Biochemist: The standout residue at this site is a cysteine, the one that carries the acetyl group in enzymes of this family. Our target is an arylamine N-acetyltransferase family protein from Streptomyces, possibly just one domain, and the binder is a 63-residue minibinder.

Target sequence: MLSASKTQQYLRRLGLPAPRAPSVAGLFALHRAHVEQVPYETLEIQLGRPTTVDPYESADRIMRGRGGYCYHLNGAFATLLTTLGYEVQWHVAGLQPDAGMPAGANGNHVALTVECEGRTWFADVGLADALHEPMPLREGTYQQGLMTFGLRPSAAEPGGWRFDHDPKDPSREWTS

Starting binder: MRRLYFVPMPPEEMDARLVVDYEELLKAYVEAVERVLENRDPGSPFFRRFRRQQMQAIEELLR

A model of the two together, with the target as the first chain:
Amino acid sequence: MLSASKTQQYLRRLGLPAPRAPSVAGLFALHRAHVEQVPYETLEIQLGRPTTVDPYESADRIMRGRGGYCYHLNGAFATLLTTLGYEVQWHVAGLQPDAGMPAGANGNHVALTVECEGRTWFADVGLADALHEPMPLREGTYQQGLMTFGLRPSAAEPGGWRFDHDPKDPSREWTS
Amino acid sequence: MRRLYFVPMPPEEMDARLVVDYEELLKAYVEAVERVLENRDPGSPFFRRFRRQQMQAIEELLR
């Protein structure tokens, strides 16, 4: 759990007022703001400055103006959401960039789901070119701006999901 | 087509399953940046936002 002071600092980093009780509208606002305000970046790692994947360290770094990669971003976001009273479930994940790479949740990524207002929401602020806002955790095809996403149960792991997107399709302009 | 597979795992069990390969991570990041820059439309709100975010990250790093 983040302290009240750190929670306020994180929300200021996102440009948001303190939300009240958890709500779908609040969750969407938090996700959008996180993607818009917190950069996907690995600059400190590239300079040989070690980081951990501790979600509290990641949150502190974000509050100081850094971004991060998937573990940093989703770990910190999960911690903020949990502190605000959202019911967050962590998922071990695996990003398969093309068909030649191994399929399955191999641990190279972390993803989130959130139970809110009687529905499970898929959330991920750790992909630079994917979700702007949460989407229902339900099999189907989804649109966010000009991006098209797919979601389906996965045979790779029991109880698992597969999210499809194509960042190489001529980039559709994201309009918020 | 890029795919993301995910399955529930409590955070206290996550350390045993996370695989951090910094070489592969940095390669993926560089390729993602190059892909975005190659598919450039200077007027696109997405590219303007992405570029601004990278410049801000660099500026914060250099302070």
């Amino acid at each position: 759990m983040l302290s009240a002071s750190k929670t306020q600092q994180y929300l200021r980093r996102l440009g948001l007022p303190a939300p009240r009780a958890p709500s779908v509208a609040g969750l969407f606002a938090l996700h959008r703001a996180h993607v818009e305000q917190v950069p996907y970046e690995t600059l400190e790692i590239q300079l040989g400055r070690p980081t951990t994947v501790d979600p509290y360290e990641s949150a502190d770094r974000i509050m100081r103006g850094r971004g991060g990669y998937c573990y940093h971003l989703n770990g910190a976001f999960a911690t903020l959401l949990t502190t605000l009273g959202y019911e967050v479930q962590w998922h071990v994940a695996g990003l398969q960039p093309d068909a030649g790479m191994p399929a399955g949740a191999n641990g190279n990524h972390v993803a989130l789901t959130v139970e809110c207002e009687g529905r499970t929401w898929f959330a991920d602020v750790g992909l630079a070119d994917a979700l702007h806002e949460p989407m229902p955790l339900r099999e189907g095809t989804y649109q966010q701006g000009l991006m098209t996403f797919g979601l389906r149960p996965s045979a790779a792991e029991p109880g698992g999901w597969r999210f499809d997107h194509d960042p190489k399709d001529p980039s559709r302009e994201w309009t918020s | 087509m890029r795919r993301l597979y995910f399955v529930p795992m409590p955070p206290e069990e996550m350390d045993a399953r996370l695989v951090v390969d910094y070489e592969e991570l940095l390669k993926a990041y560089v390729e993602a940046v190059e892909r975005v820059l190659e598919n450039r439309d200077p007027g696109s709100p997405f590219f303007r936002r992405f570029r601004r975010q990278q410049m801000q990250a660099i500026e914060e790093l250099l302070r």

Structural biologist: That cysteine is the target's Cys70. Every structure and outcome here is a prediction, and none rests on a binding measurement. The binder lays a strand between target strands and follows it with three helices. Each mutant is compared with the baseline, the best design so far.

Biochemist: What does Y5E do? Binder Tyr5, in the strand, hydrogen-bonds to target Gln96 and lies against Ala103, Gly104, Ala105, Ala156 and Arg162.

Structural biologist: The predicted effect is neutral, so the baseline stays. Glutamate keeps the backbone bond to target Gly94 and adds a hydrogen bond to Ser154, which may offset losing the ring.

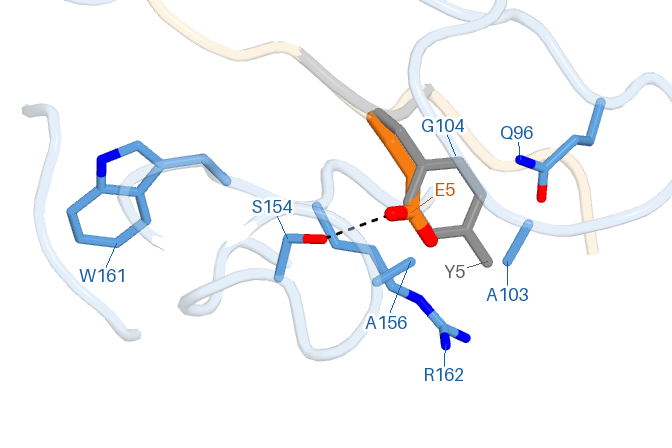
Y5E near target Gln96, Ser154 and Arg162, with the old side chain gray, the new one orange and target residues blue. These views use one predicted model apiece and draw its polar contacts as dashes; the text follows the consensus of the predictions, so the two can differ.

Biochemist: And M9R? Just past the strand, binder Met9 pairs its backbone with target Trp90 and touches Val92.

Structural biologist: Here the predicted effect is negative. The backbone bond moves from Trp90 to Val92, and neighboring contacts shift. A charged side chain probably suits this nonpolar spot poorly.

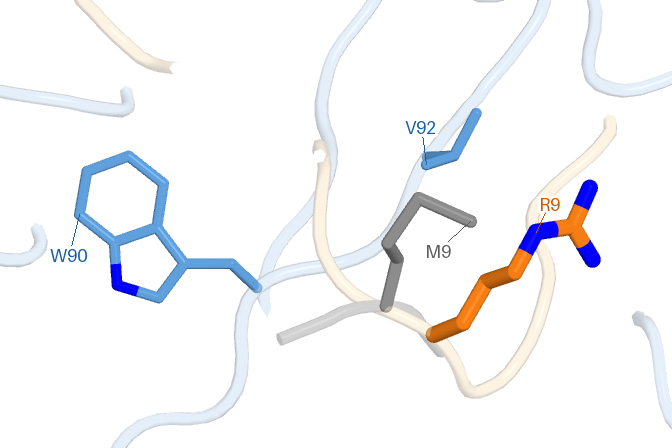
M9R with target Trp90 and Val92.

Biochemist: What about V7T? Binder Val7 bonds to the backbone of target Val92 and rests against Glu157 and Gly160.

Structural biologist: No real change is predicted, and valine stays. Threonine has a similar branched shape, preserves the strand pairing and gains a hydrogen bond to the backbone of target Pro158.

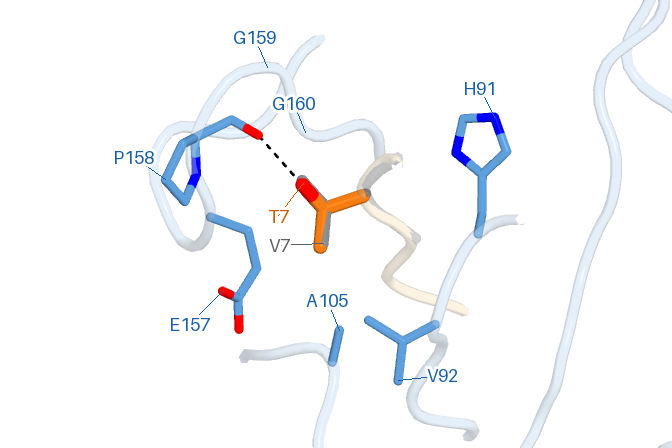
V7T with target Val92, Glu157, Pro158 and Gly160.

Biochemist: Binder Leu4 nestles among target Ala93, Leu95, His109 and Phe163. How does L4M fare?

Structural biologist: It comes out level in the predictions and is not kept. Methionine retains those partners and reaches target Phe122, so either hydrophobic side chain seems to fit.

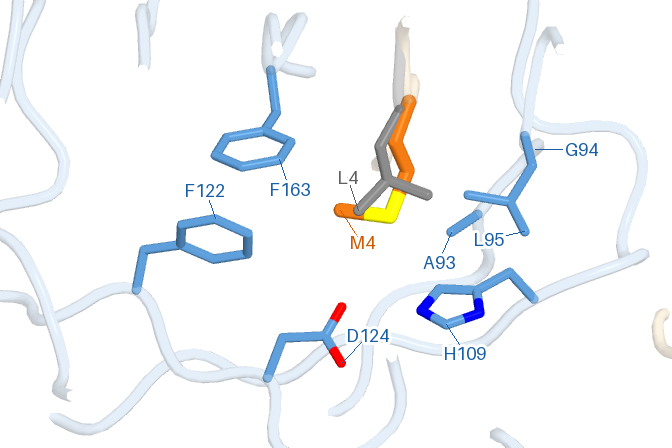
L4M among target Ala93, Leu95, His109, Phe122 and Phe163.

Biochemist: In the second helix, binder Ala28 has no lasting contact with the target. What happens with A28Q?

Structural biologist: The predicted effect is strongly positive, and this becomes the baseline. Glutamine reaches target Leu95, while binder Leu25 picks up target Ile45. The longer side chain plausibly fills a gap and helps seat the helix.

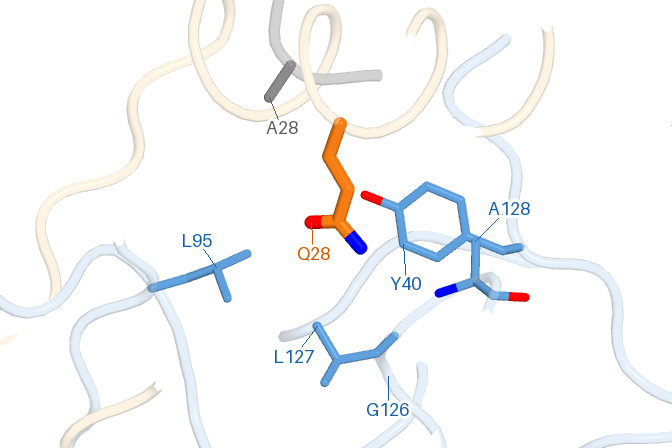
A28Q near target Tyr40, Leu95 and Leu127.

Biochemist: And L37A, further along that helix? Binder Leu37 also makes no steady target contact.

Structural biologist: Its predicted effect is neutral, so leucine remains. Alanine stays clear of the target too, and the interface appears indifferent to the swap.

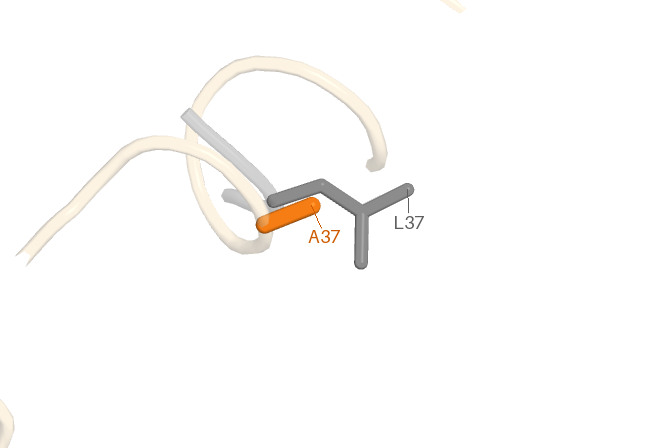
L37A, with no target residue close enough to be drawn.

Biochemist: What does E60R do? Binder Glu60, in the third helix, touches target Gly65.

Structural biologist: The prediction is negative. Arginine hydrogen-bonds to the Gly65 backbone but sits close to target Arg13. Repulsion between the positive charges may outweigh the new bond.

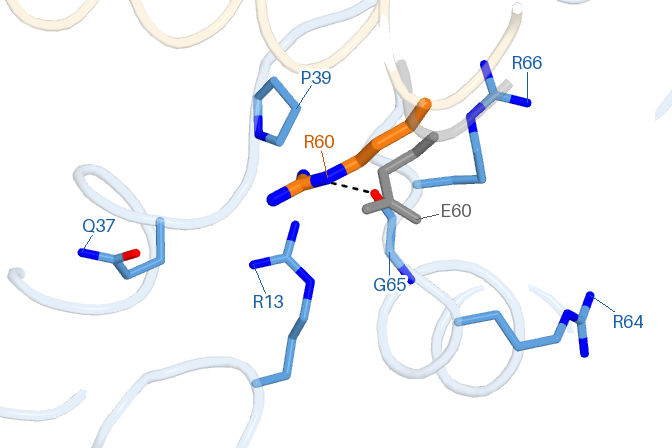
E60R near target Arg13, Arg64, Gly65 and Arg66.

Biochemist: In the same helix, binder Phe46 leans on target Asp129. How about F46M?

Structural biologist: That has a positive predicted effect and joins the baseline. Methionine still touches Asp129; elsewhere, binder Glu24 meets target Asn108 and binder Gln28 bonds to its backbone. A flexible side chain may let the helices settle, though the local contacts do not explain the gain.

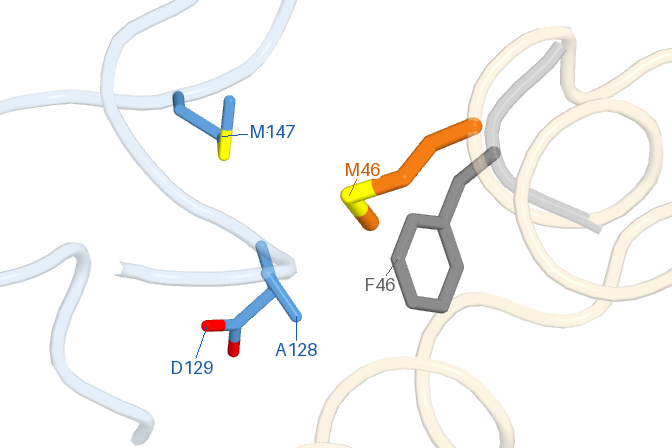
F46M with target Ala128, Asp129 and Met147.

Biochemist: And F50M, a turn away, where binder Phe50 contacts target Ala128?

Structural biologist: The predicted effect is strongly negative. Methionine makes no steady target contact, and binder Glu24 loses hold of target Asn108. The ring may both cover Ala128 and brace the binder's helices.

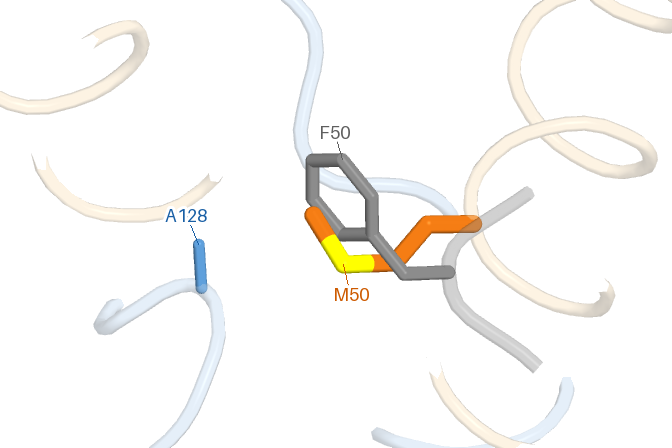
F50M beside target Ala128.

Biochemist: Binder Phe6 sits among target His91, Ala93, Ala111, Phe122, Leu137, Leu151 and Trp161. What comes of F6D?

Structural biologist: A large negative effect is predicted, and the binder can no longer be placed reliably. That leaves no contacts to interpret, but trading a ring for a small, charged group in a hydrophobic pocket is likely costly.

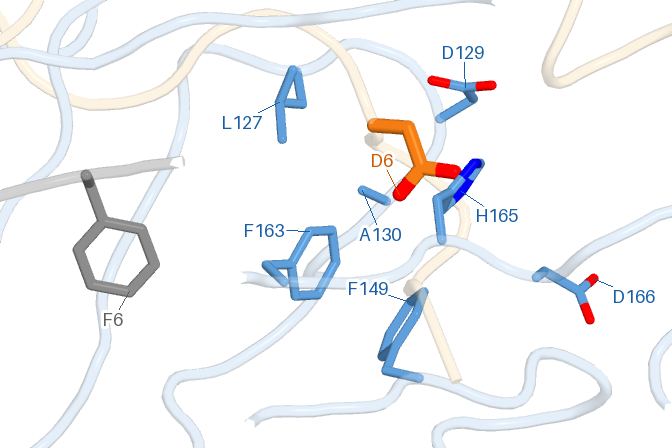
F6D laid onto the earlier design's pose, with target Leu127, Asp129, Phe149 and Phe163 drawn.

Biochemist: What about R35L? In the baseline, binder Arg35 on the second helix forms a salt bridge with target Asp129.

Structural biologist: The effect is predicted to be negative. Leucine touches target Pro167 and Lys168 instead, which apparently does not make up for the lost charge pairing.

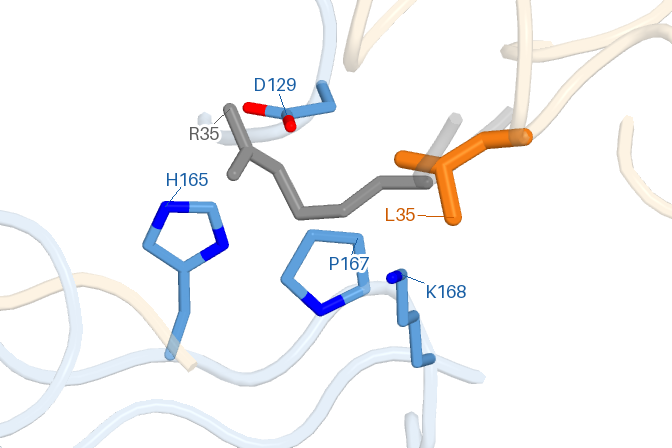
R35L near target Asp129, Pro167 and Lys168.

Biochemist: From the third helix, binder Gln53 hydrogen-bonds to the backbone of target Val35 and Glu36 and touches Pro39. What does Q53A give?

Structural biologist: A negative predicted effect. Alanine keeps the Pro39 contact but has no side-chain amide to make those bonds, which probably help moor this helix.

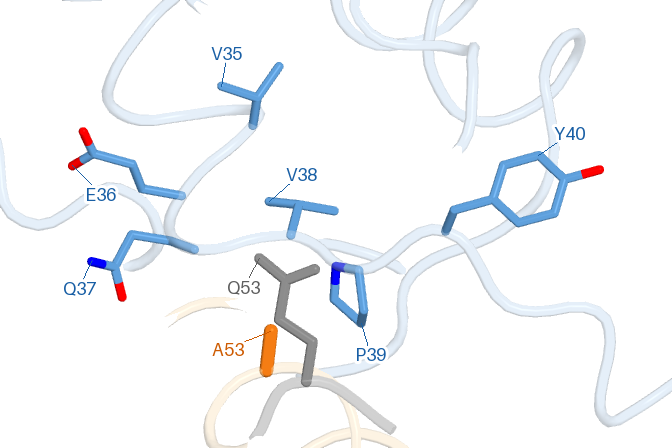
Q53A with target Val35, Glu36 and Pro39.

Biochemist: And Q28E? Binder Gln28 now touches target Leu95 and bonds to the Asn108 backbone.

Structural biologist: The predicted effect is negative, so glutamine stays. Glutamate still reaches Leu95, but it loses the bond and brings a like charge near target Asp129. That repulsion is a likely cause.

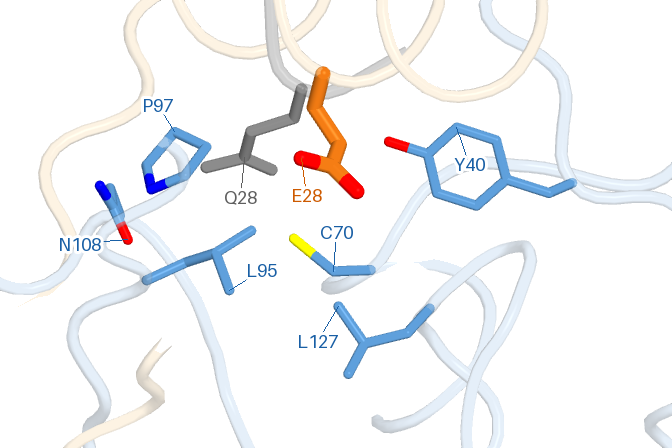
Q28E near target Tyr40, Leu95 and Asn108.

Biochemist: Binder Arg40, in the loop after the second helix, has no steady partner on the target. How does R40Y do?

Structural biologist: It is predicted to have a positive effect and enters the baseline. Tyrosine only grazes target Asp129 and Met147, and binder Tyr29 gains contact with target Glu41. Such light contacts leave the reason unclear.

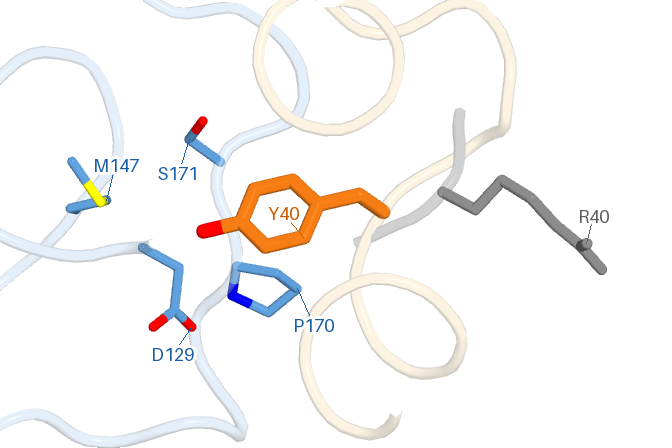
R40Y near target Asp129, Met147 and Pro170.

Biochemist: What about Q53I, at the binder glutamine that bonds to the backbone of target Val35 and Glu36?

Structural biologist: Here the prediction is strongly negative. Isoleucine touches target Gln37 and Pro39 but, like alanine, cannot make those bonds. Its branched, greasy bulk beside polar backbone groups may explain the heavier cost.

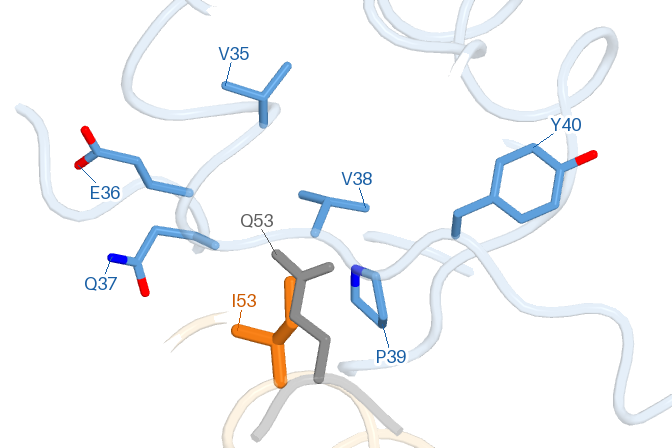
Q53I with target Val35, Glu36, Gln37 and Pro39.

Biochemist: Binder Leu18, in the loop after the first helix, rests on target Tyr71. And L18F?

Structural biologist: Its predicted effect is negative. Phenylalanine keeps Tyr71 and adds target Trp90 and Val110, so the contacts alone do not account for the result. The rigid ring may be an awkward fit.

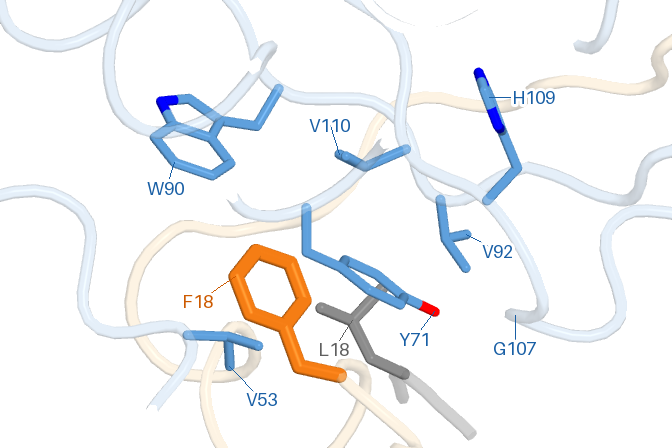
L18F among target Tyr71, Trp90 and Val110.

Biochemist: What does M9E do, where binder Met9 pairs with target Trp90 and touches Val92?

Structural biologist: The predictions give a large negative effect. Glutamate merely brushes target Trp90 and His91, and the backbone bond is gone. Both charged replacements lose that bond, suggesting that a nonpolar side chain helps hold this segment down.

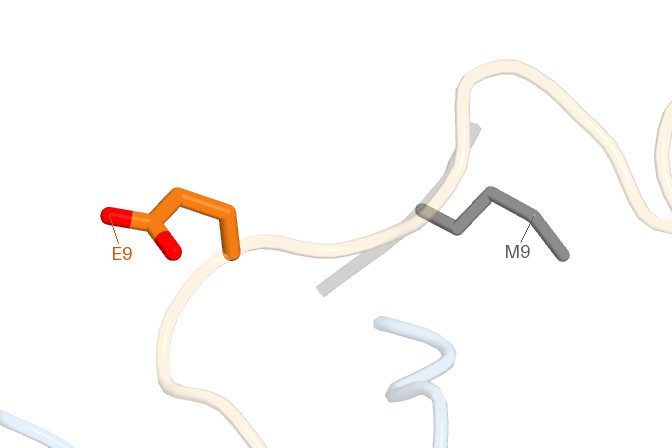
M9E, with the old binder laid onto the new pose and no target residue close enough to be drawn.

Biochemist: On the second helix, binder Leu25 lies against target Ile45, Tyr69 and Tyr71. How does L25Y fare?

Structural biologist: The predicted effect is strongly negative. Tyrosine reaches target Cys70 but gives up Ile45, and binder Arg2 loses contacts with target His165. The larger ring probably crowds the site and shifts the binder.

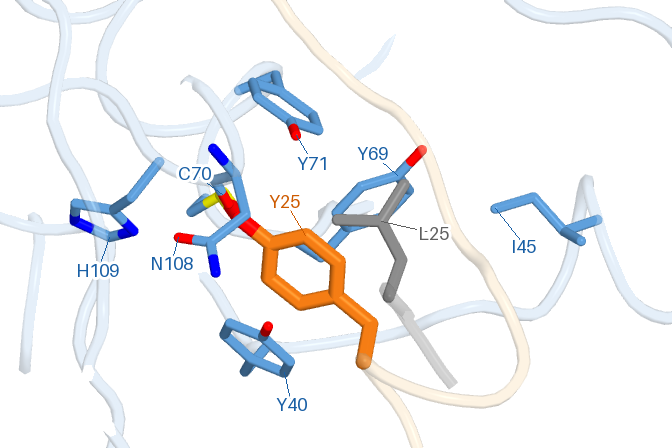
L25Y among target Ile45, Tyr69, Cys70 and Tyr71.

Biochemist: And Q28H, replacing the binder glutamine that meets target Leu95 and the Asn108 backbone?

Structural biologist: Essentially no effect is predicted, and the baseline stands. Histidine touches Leu95 without bonding to Asn108. That bond therefore looks dispensable, and reaching Leu95 without a negative charge seems to matter more.

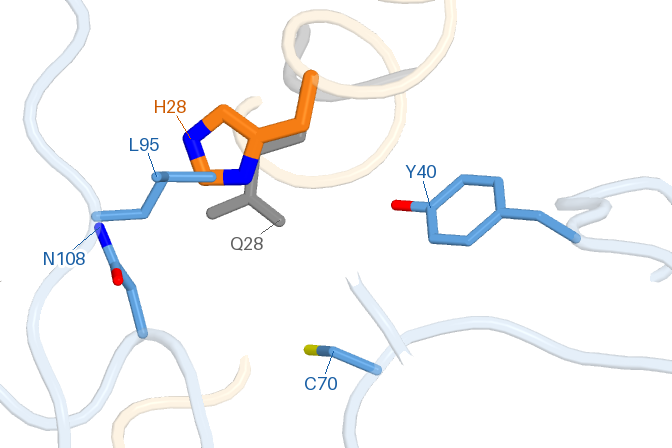
Q28H near target Tyr40, Cys70, Leu95 and Asn108.

Biochemist: Which design comes out best overall?

Structural biologist: The one carrying A28Q+R40Y+F46M. Its predicted advantage over the start is large, and its interface is modelled with confidence.

Final binder: MRRLYFVPMPPEEMDARLVVDYEELLKQYVEAVERVLENYDPGSPMFRRFRRQQMQAIEELLR

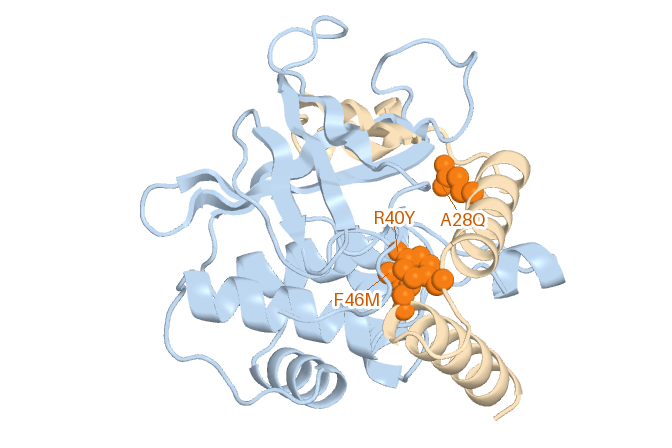
The whole final complex, with the target pale blue, the binder pale orange and the side chains that differ from the start as orange spheres.

Biochemist: So what does this target want from a binder?

Structural biologist: The predictions favor a strand paired with the target's backbone, with binder Phe6 in the hydrophobic pocket, leucine or methionine at position 4, and nonpolar Met9 just beyond. Binder positions 5 and 7 tolerate the polar replacements tried.

On the second helix, they favor leucine at 25 against target Ile45, Tyr69 and Tyr71, glutamine or histidine at 28 reaching target Leu95, and arginine at 35 pairing with target Asp129. On the third, they favor phenylalanine at 50 and glutamine at 53, whose amide bonds to the target's backbone. Binder Tyr40 and Met46 also help, for less certain reasons.

They disfavor aspartate at binder position 6, either charge at 9, and like charges brought together, as with glutamate at 28 or arginine at 60. They also argue against stripping the hydrogen bonds from 53 or putting aromatic rings at 18 and 25, where touching more of the target, or reaching its Cys70, comes with a poorer predicted result.